User: The target is an ECF-subfamily RNA polymerase sigma-70 factor from Actinomycetes, and the starting design is a 68-residue minibinder. How does it sit?

Target: MDREGEFRRIYDAHRDAVHAYFTARTGDRWQAADLMQETFLRAWRRFPQLTGLSADGQRAWLFTVARNLSIDEHRQTRTRAAAVRPEPPDVAEPASTSVIAAERVAVVAEAIKRLPEQQRVTLTLAAAGGLTSAEIATALGVPAGTVRYRLSLARRTLAAALTIYDDLEQP

Starting design: GDDERRRERRRIRRAMAALKAAVDEQLERLKADPDAEDDEDGRPLKRLLLFLAGMIEVFEKELDEEDD

Model: It lays two helices against a helical part of the target. On the binder's first helix, A15, L19 and A22 line up along target L162, V108 and A101. On its second, L48, L49 and L52 gather around target V105, while F51, M55 and F59 cover a hydrophobic patch around target L123. Binder E8 and E66 form salt bridges with target R156 and R155, respectively.

All the structures and outcomes here come from modelling, and none has been checked by experiment.

User: What do L45Y and E62Q do in the first round?

Model: Predicted affinity increases. Binder L45 has no stable contact, whereas the larger tyrosine reaches target V105. Q62 keeps the glutamate's contact with target L151 and adds hydrogen bonds to target R155 and the backbone of R148, plausibly because an amide can donate as well as accept them. Either substitution could be responsible, and both go into the current lead.

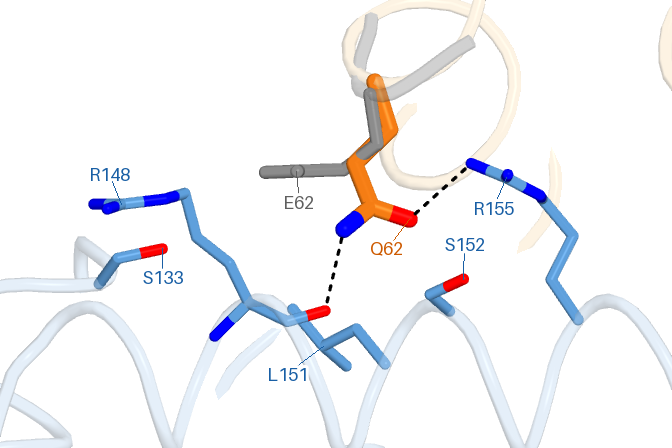
E62Q beside target R148, L151 and R155, with the old side chain gray, the new one orange and target residues blue. Only one of the repeated predictions is pictured each time, with dashes for its possible hydrogen bonds; the text follows the consensus of the predictions, so the two can differ.

User: What about E8H, R29M, R47N and L48M?

Model: This variant ranks far lower, so it is dropped. H8 loses the salt bridge to target R156, and M48 keeps target A109 but lets go of V105. M29 adds a contact with target A95, while N47 holds nothing steadily. The binder also shifts, so the blame is hard to place.

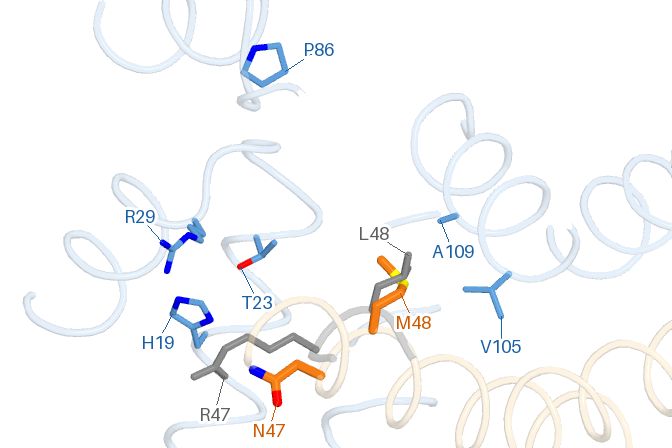
L48M and R47N with target R29, V105 and A109.

User: And L48M with L49H?

Model: The modelled interaction gets weaker. M48 only grazes the target, where leucine rests against its V105 and A109. H49 still meets target V105, but binder Y45 no longer does. Looser hydrophobic cover of that valine is a likely cause, and the current lead keeps both leucines.

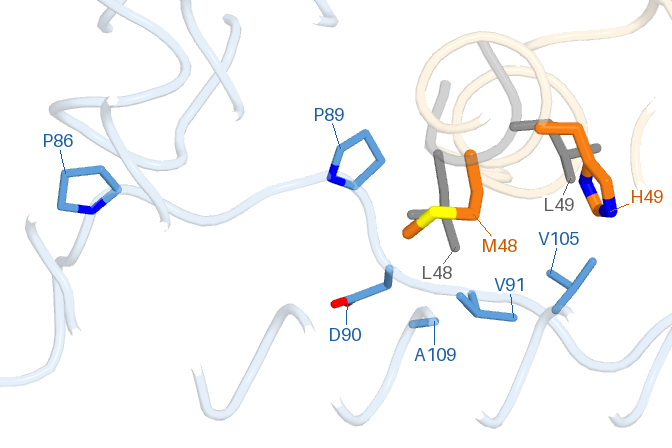
L48M and L49H near target D90, V91, V105 and A109.

User: How do A22S and Q26E fare?

Model: They are predicted to be tolerated, with no clear gain, and are not kept. S22 is small enough to stay against target A101 and R104, and its hydroxyl adds a hydrogen bond to R104. E26 lies on target A101 and A102 just as glutamine does.

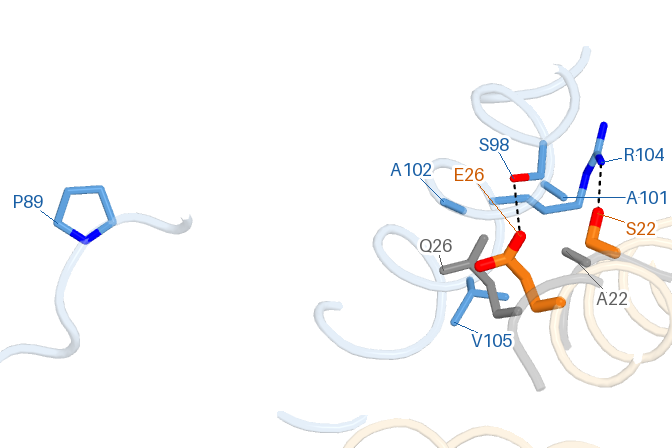
A22S and Q26E facing target A101, A102 and R104.

User: What happens with E25D and Q26A?

Model: The ranking hardly moves, so the current lead stays. The shorter D25 loses glutamate's hydrogen bonds to target S98, and A26 no longer reaches target A101 and A102. The binder shifts with no evident cost, suggesting that these edge contacts contribute little.

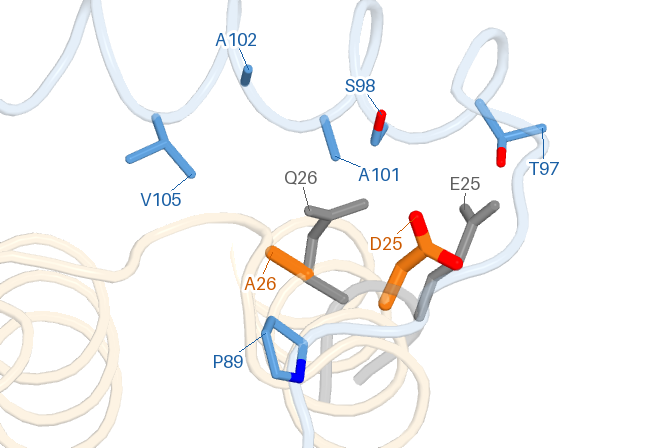
E25D and Q26A near target T97, S98, A101 and A102.

User: What comes of R11Y, I12L, D41R and R47L?

Model: Predicted affinity is about the same, and they are left behind. Unlike the arginine, Y11 engages the target, hydrogen bonding to its T163 and A159 backbone and lying against its C-terminal tail. However, L12 loses target A159, and binder A15 and L19 lose target L162, so gains and losses may cancel. R41 and L47 offer little contact.

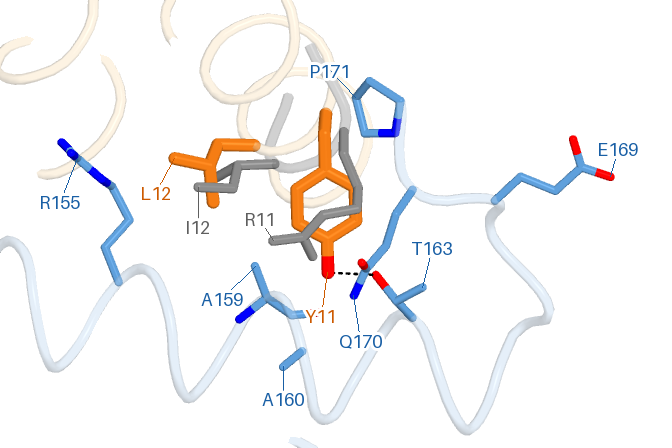
R11Y and I12L with target R155, A159, T163 and P171.

User: And L19A with L52E?

Model: These are predicted to be severely damaging, and no reliable binding pose emerges. In the current lead, L19 touches target V108 and L162, and L52 touches target V105. Shrinking one and charging the other probably undermines the hydrophobic centre of the interface. Both leucines stay.

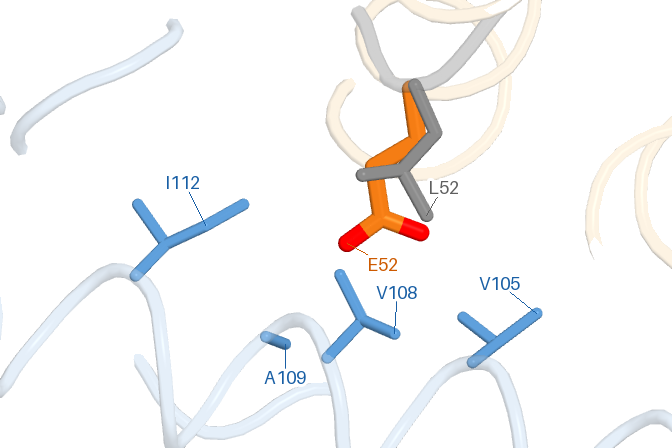
L52E, overlaid on the earlier pose, with target V105, V108, A109 and I112.

User: What do R47A and Q62M do?

Model: The variant ranks about level and is not adopted. Binder position 47 has almost no contact to lose. M62 gives up glutamine's hydrogen bonds but lies against target L151 and S152 in a shifted pose, so those bonds do not appear essential.

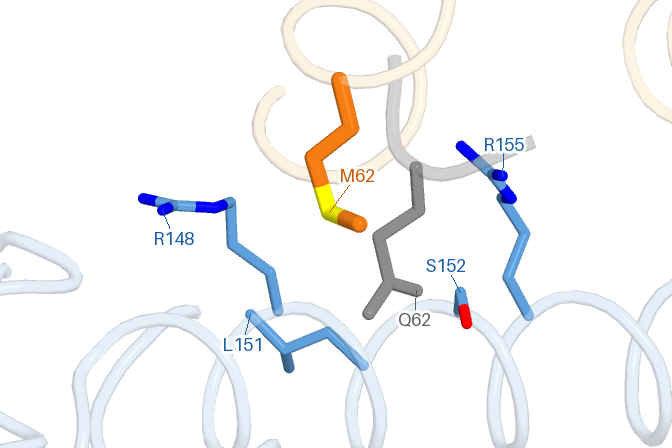
Q62M among target R148, L151, S152 and R155.

User: How about L30F and F51Y?

Model: The modelled interaction is essentially unchanged, as is the current lead. Binder position 30 stays clear of the target. Y51 keeps phenylalanine's contacts with target I112, L123, T124, A127 and A128 and adds a hydrogen bond to T124. Either ring seems to suit this patch.

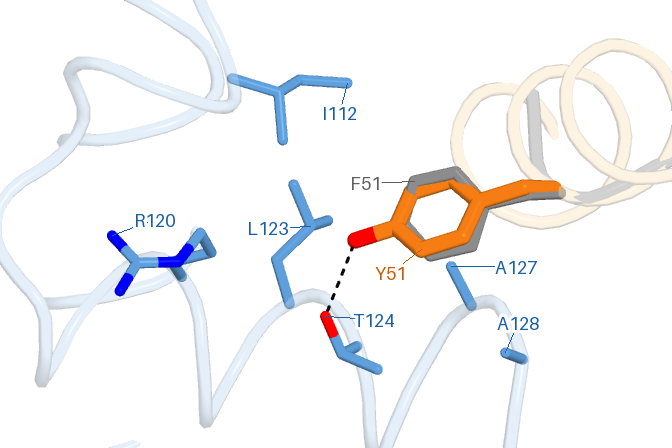
F51Y near target I112, L123 and T124, with the old binder overlaid on the new pose.

User: What happens with R11W, L48E, L52K and L63A?

Model: They are expected to hurt badly and are discarded, as the binder cannot be placed with confidence. Binder L48 and L52 both cover target V105, and charging both is the likeliest problem. Still, A63 also removes a side chain that rests on target R155, and the effect of W11 is unknown.

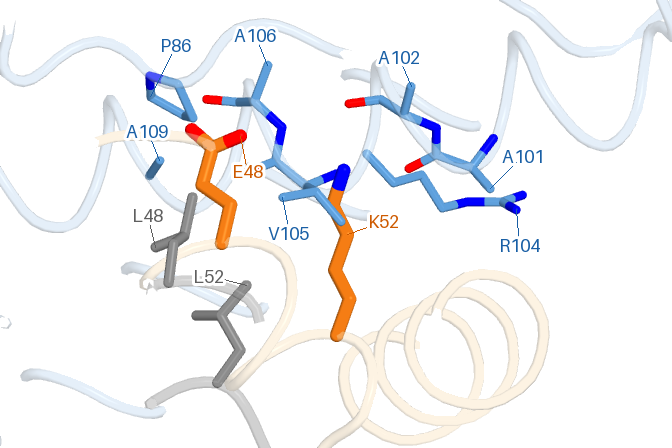
L48E and L52K, overlaid on the earlier pose, around target V105 and A109.

User: And E25Y, G42P, R47H and Q62Y?

Model: The ranking falls steeply, with no dependable pose, and none is kept. Tyrosines replace the binder's hydrogen-bonding partners for target S98, R148 and R155, but earlier rounds lose those bonds harmlessly. The rings may be too bulky, or proline may distort the binder's second helix. The contacts do not settle it.

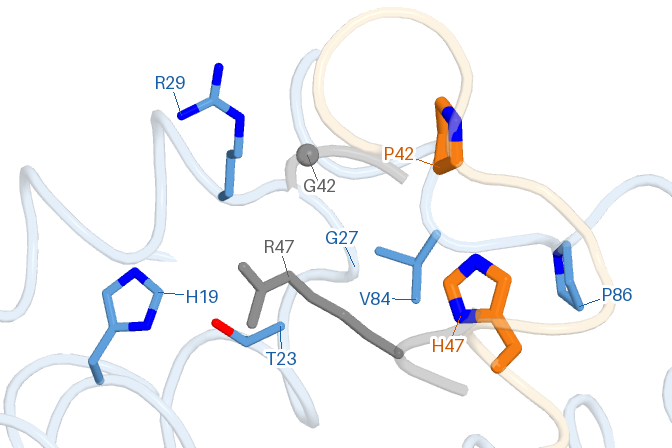
G42P and R47H, overlaid on the earlier pose, near target T23, G27 and R29.

User: What comes of A22G, E25L, L52T and F59Y?

Model: Predicted affinity decreases sharply, again without a trustworthy pose, so the current lead stands. Glycine can destabilise a helix, and T52 offers target V105 less hydrophobic surface. Y59 brings a hydroxyl to where phenylalanine nestles among target L123, A154, R155 and L158, while L25 cannot make glutamate's bonds to target S98. Any of these could contribute.

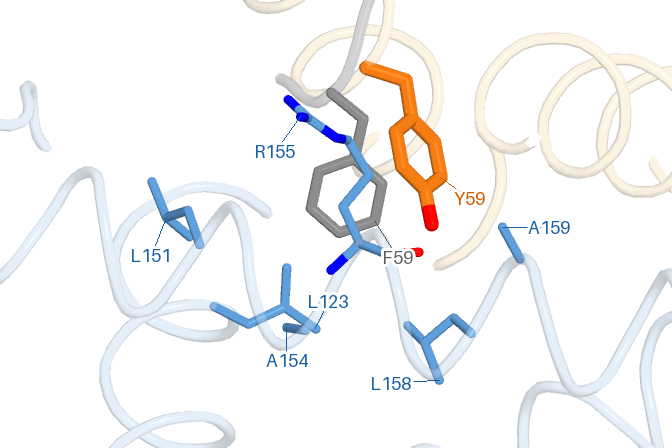
F59Y, overlaid on the earlier pose, among target L123, A154, R155 and L158.

User: How do L52Y and L63D fare?

Model: The pair ranks lower and is set aside. Y52 reaches more of the target, spanning V105, V108, A109 and I112 and making backbone hydrogen bonds. But the binder shifts, and its L48, F51 and F59 each lose a contact, so the ring may crowd its neighbours. D63 only brushes target R155, despite their opposite charges, and may share the blame.

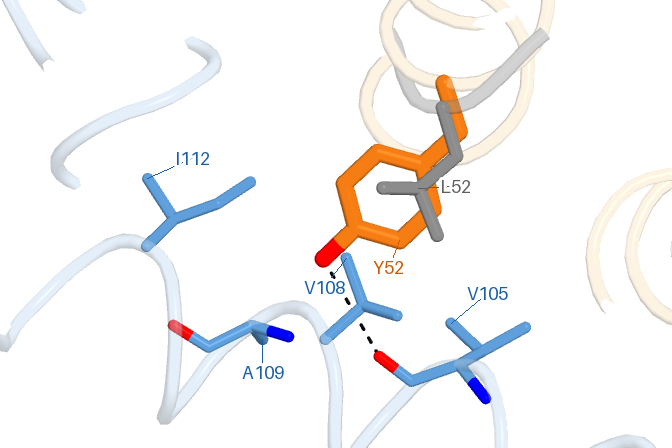
L52Y against target V105, V108, A109 and I112.

User: What about E25S and L48R?

Model: They are predicted to be tolerated, without an advantage that would carry them forward. S25 loses the bonds to target S98. R48 still lies on target V105 and A109 in a shifted pose, though close to the like charge of target K113. Arginine's long aliphatic stem can probably stand in for leucine here.

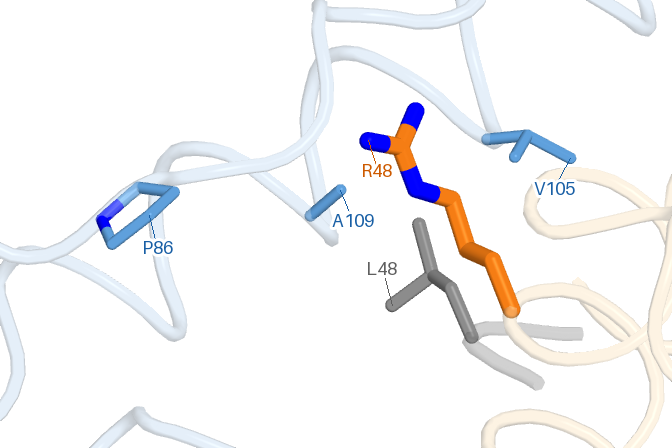
L48R beside target P86, V105 and A109.

User: And G42E with F51Y?

Model: Predicted affinity holds roughly steady, and the current lead is retained. E42 finds no lasting partner where glycine grazes target R29. Y51 again keeps the ring's contacts and hydrogen bonds to target T124, now also touching target A24, and again the extra bond brings no evident benefit.

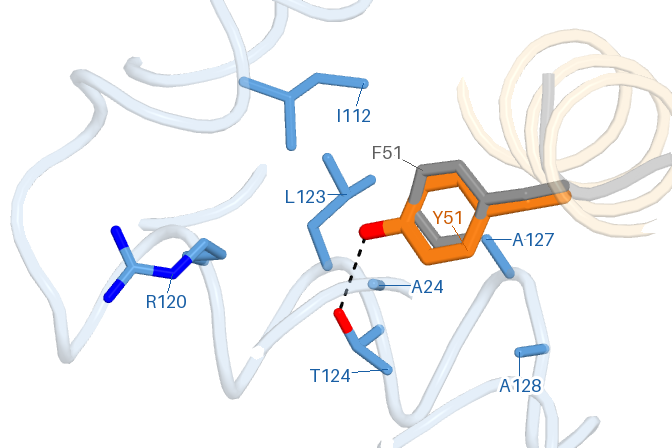
F51Y with target A24, I112, L123 and T124.

User: What do A18V, L19I, D39N and Q62R do?

Model: The modelled interaction is about as strong as before, so they are not taken up. V18 gains a firmer hold on target R104 and reaches L162, while I19 keeps target V108 and trades L162 for R104 and V105. R62 swaps glutamine's contacts for a bond to the target's L131 backbone, and N39 stays out of contact. The binder shifts and its E66 loses the salt bridge, so this looks like an even exchange.

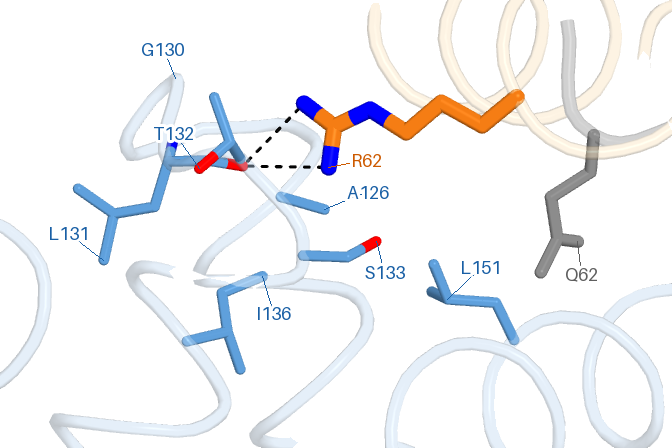
Q62R near target L131, S133 and L151.

User: What happens with I12E, M16F, Q26E and P44R?

Model: Together they are predicted to be advantageous, and all enter the current lead. E12 keeps isoleucine's contact with target A159 and forms a salt bridge with R155. Where methionine meets only target A159, F16 spreads across R155, L158, A159 and L162. E26 keeps the same contacts, and R44, like the proline, has none that last.

In the shifted pose, binder L52 reaches target V108 and binder E8 loses its salt bridge. E12 and F16 are the likeliest contributors, though neither is tested alone.

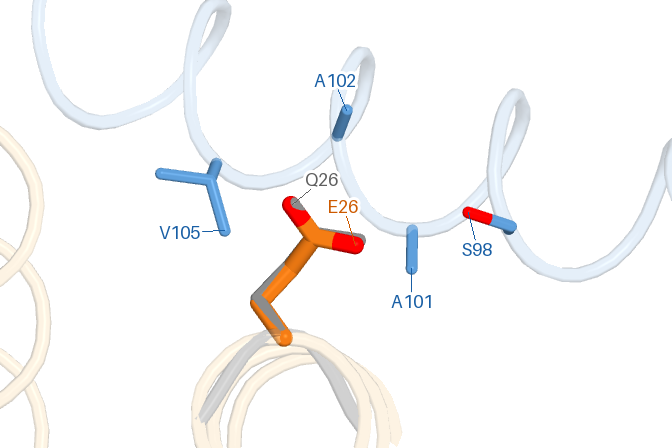
Q26E facing target A101 and A102, with the old binder overlaid on the new pose.

User: How about A15E, A18E, K31H and L50H?

Model: This variant ranks alongside the current lead and does not replace it. Compared with the alanines, E15 adds a hydrogen bond to target T163 and E18 a salt bridge to target R104. Both also approach target D166, whose negative charge may offset the gains. Binder positions 31 and 50 remain off the interface.

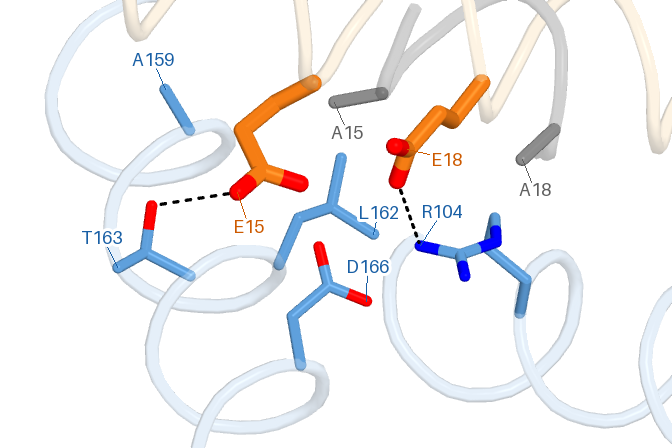
A15E and A18E with target R104, T163 and D166.

User: And E26D, L48A, L49K and M55E?

Model: These are expected to hurt greatly, leaving no credible pose, and are dropped. A48 and K49 remove leucines from target V105, and E55 introduces a charge where methionine sits against target L123 and L158. Those losses seem more serious than shortening binder E26, a position that earlier tolerates alanine.

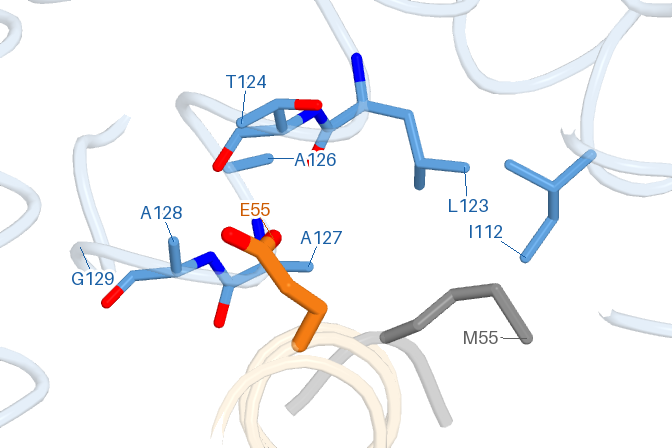
M55E, overlaid on the earlier pose, near target L123, A126 and A127.

User: Which design comes out best overall?

Model: The one carrying I12E, M16F, Q26E, P44R, L45Y and E62Q. It ranks higher than the start and has a confidently predicted interface.

Final design: GDDERRRERRRERRAFAALKAAVDEELERLKADPDAEDDEDGRRYKRLLLFLAGMIEVFEKQLDEEDD

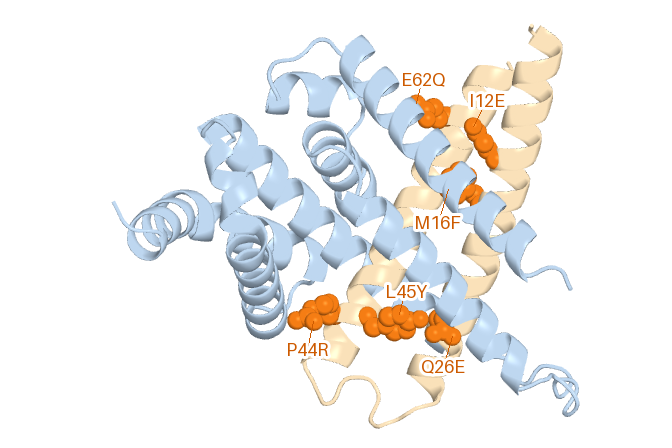
The whole final complex, with the target pale blue, the binder pale orange and side chains that differ from the start as orange spheres.

User: What does this target want from a binder?

Model: The predictions favor a continuous hydrophobic face, although the substitutions come in groups and individual roles are inferred. Binder L19, Y45, L48, L49 and L52 cover target V105, V108 and A109. Binder F51, M55 and F59 cover the patch around target L123, and F16 extends that cover over target L158 and L162. Position 51 accepts tyrosine, 19 isoleucine and 48 arginine, while small residues fit at 22.

At the rim, the favored design surrounds target R155 with acidic E12 and E66 and the amide of Q62. Binder positions 25, 26 and 62 accept several replacements, and extra hydrogen bonds often bring no predicted gain.

The models argue against shrinking or charging several central hydrophobic residues at once, and against replacing L52, since every variant that does so ranks lower. Methionine at binder position 48 also appears only in weaker-ranked designs, and new acidic residues near target D166 seem to offer no net benefit.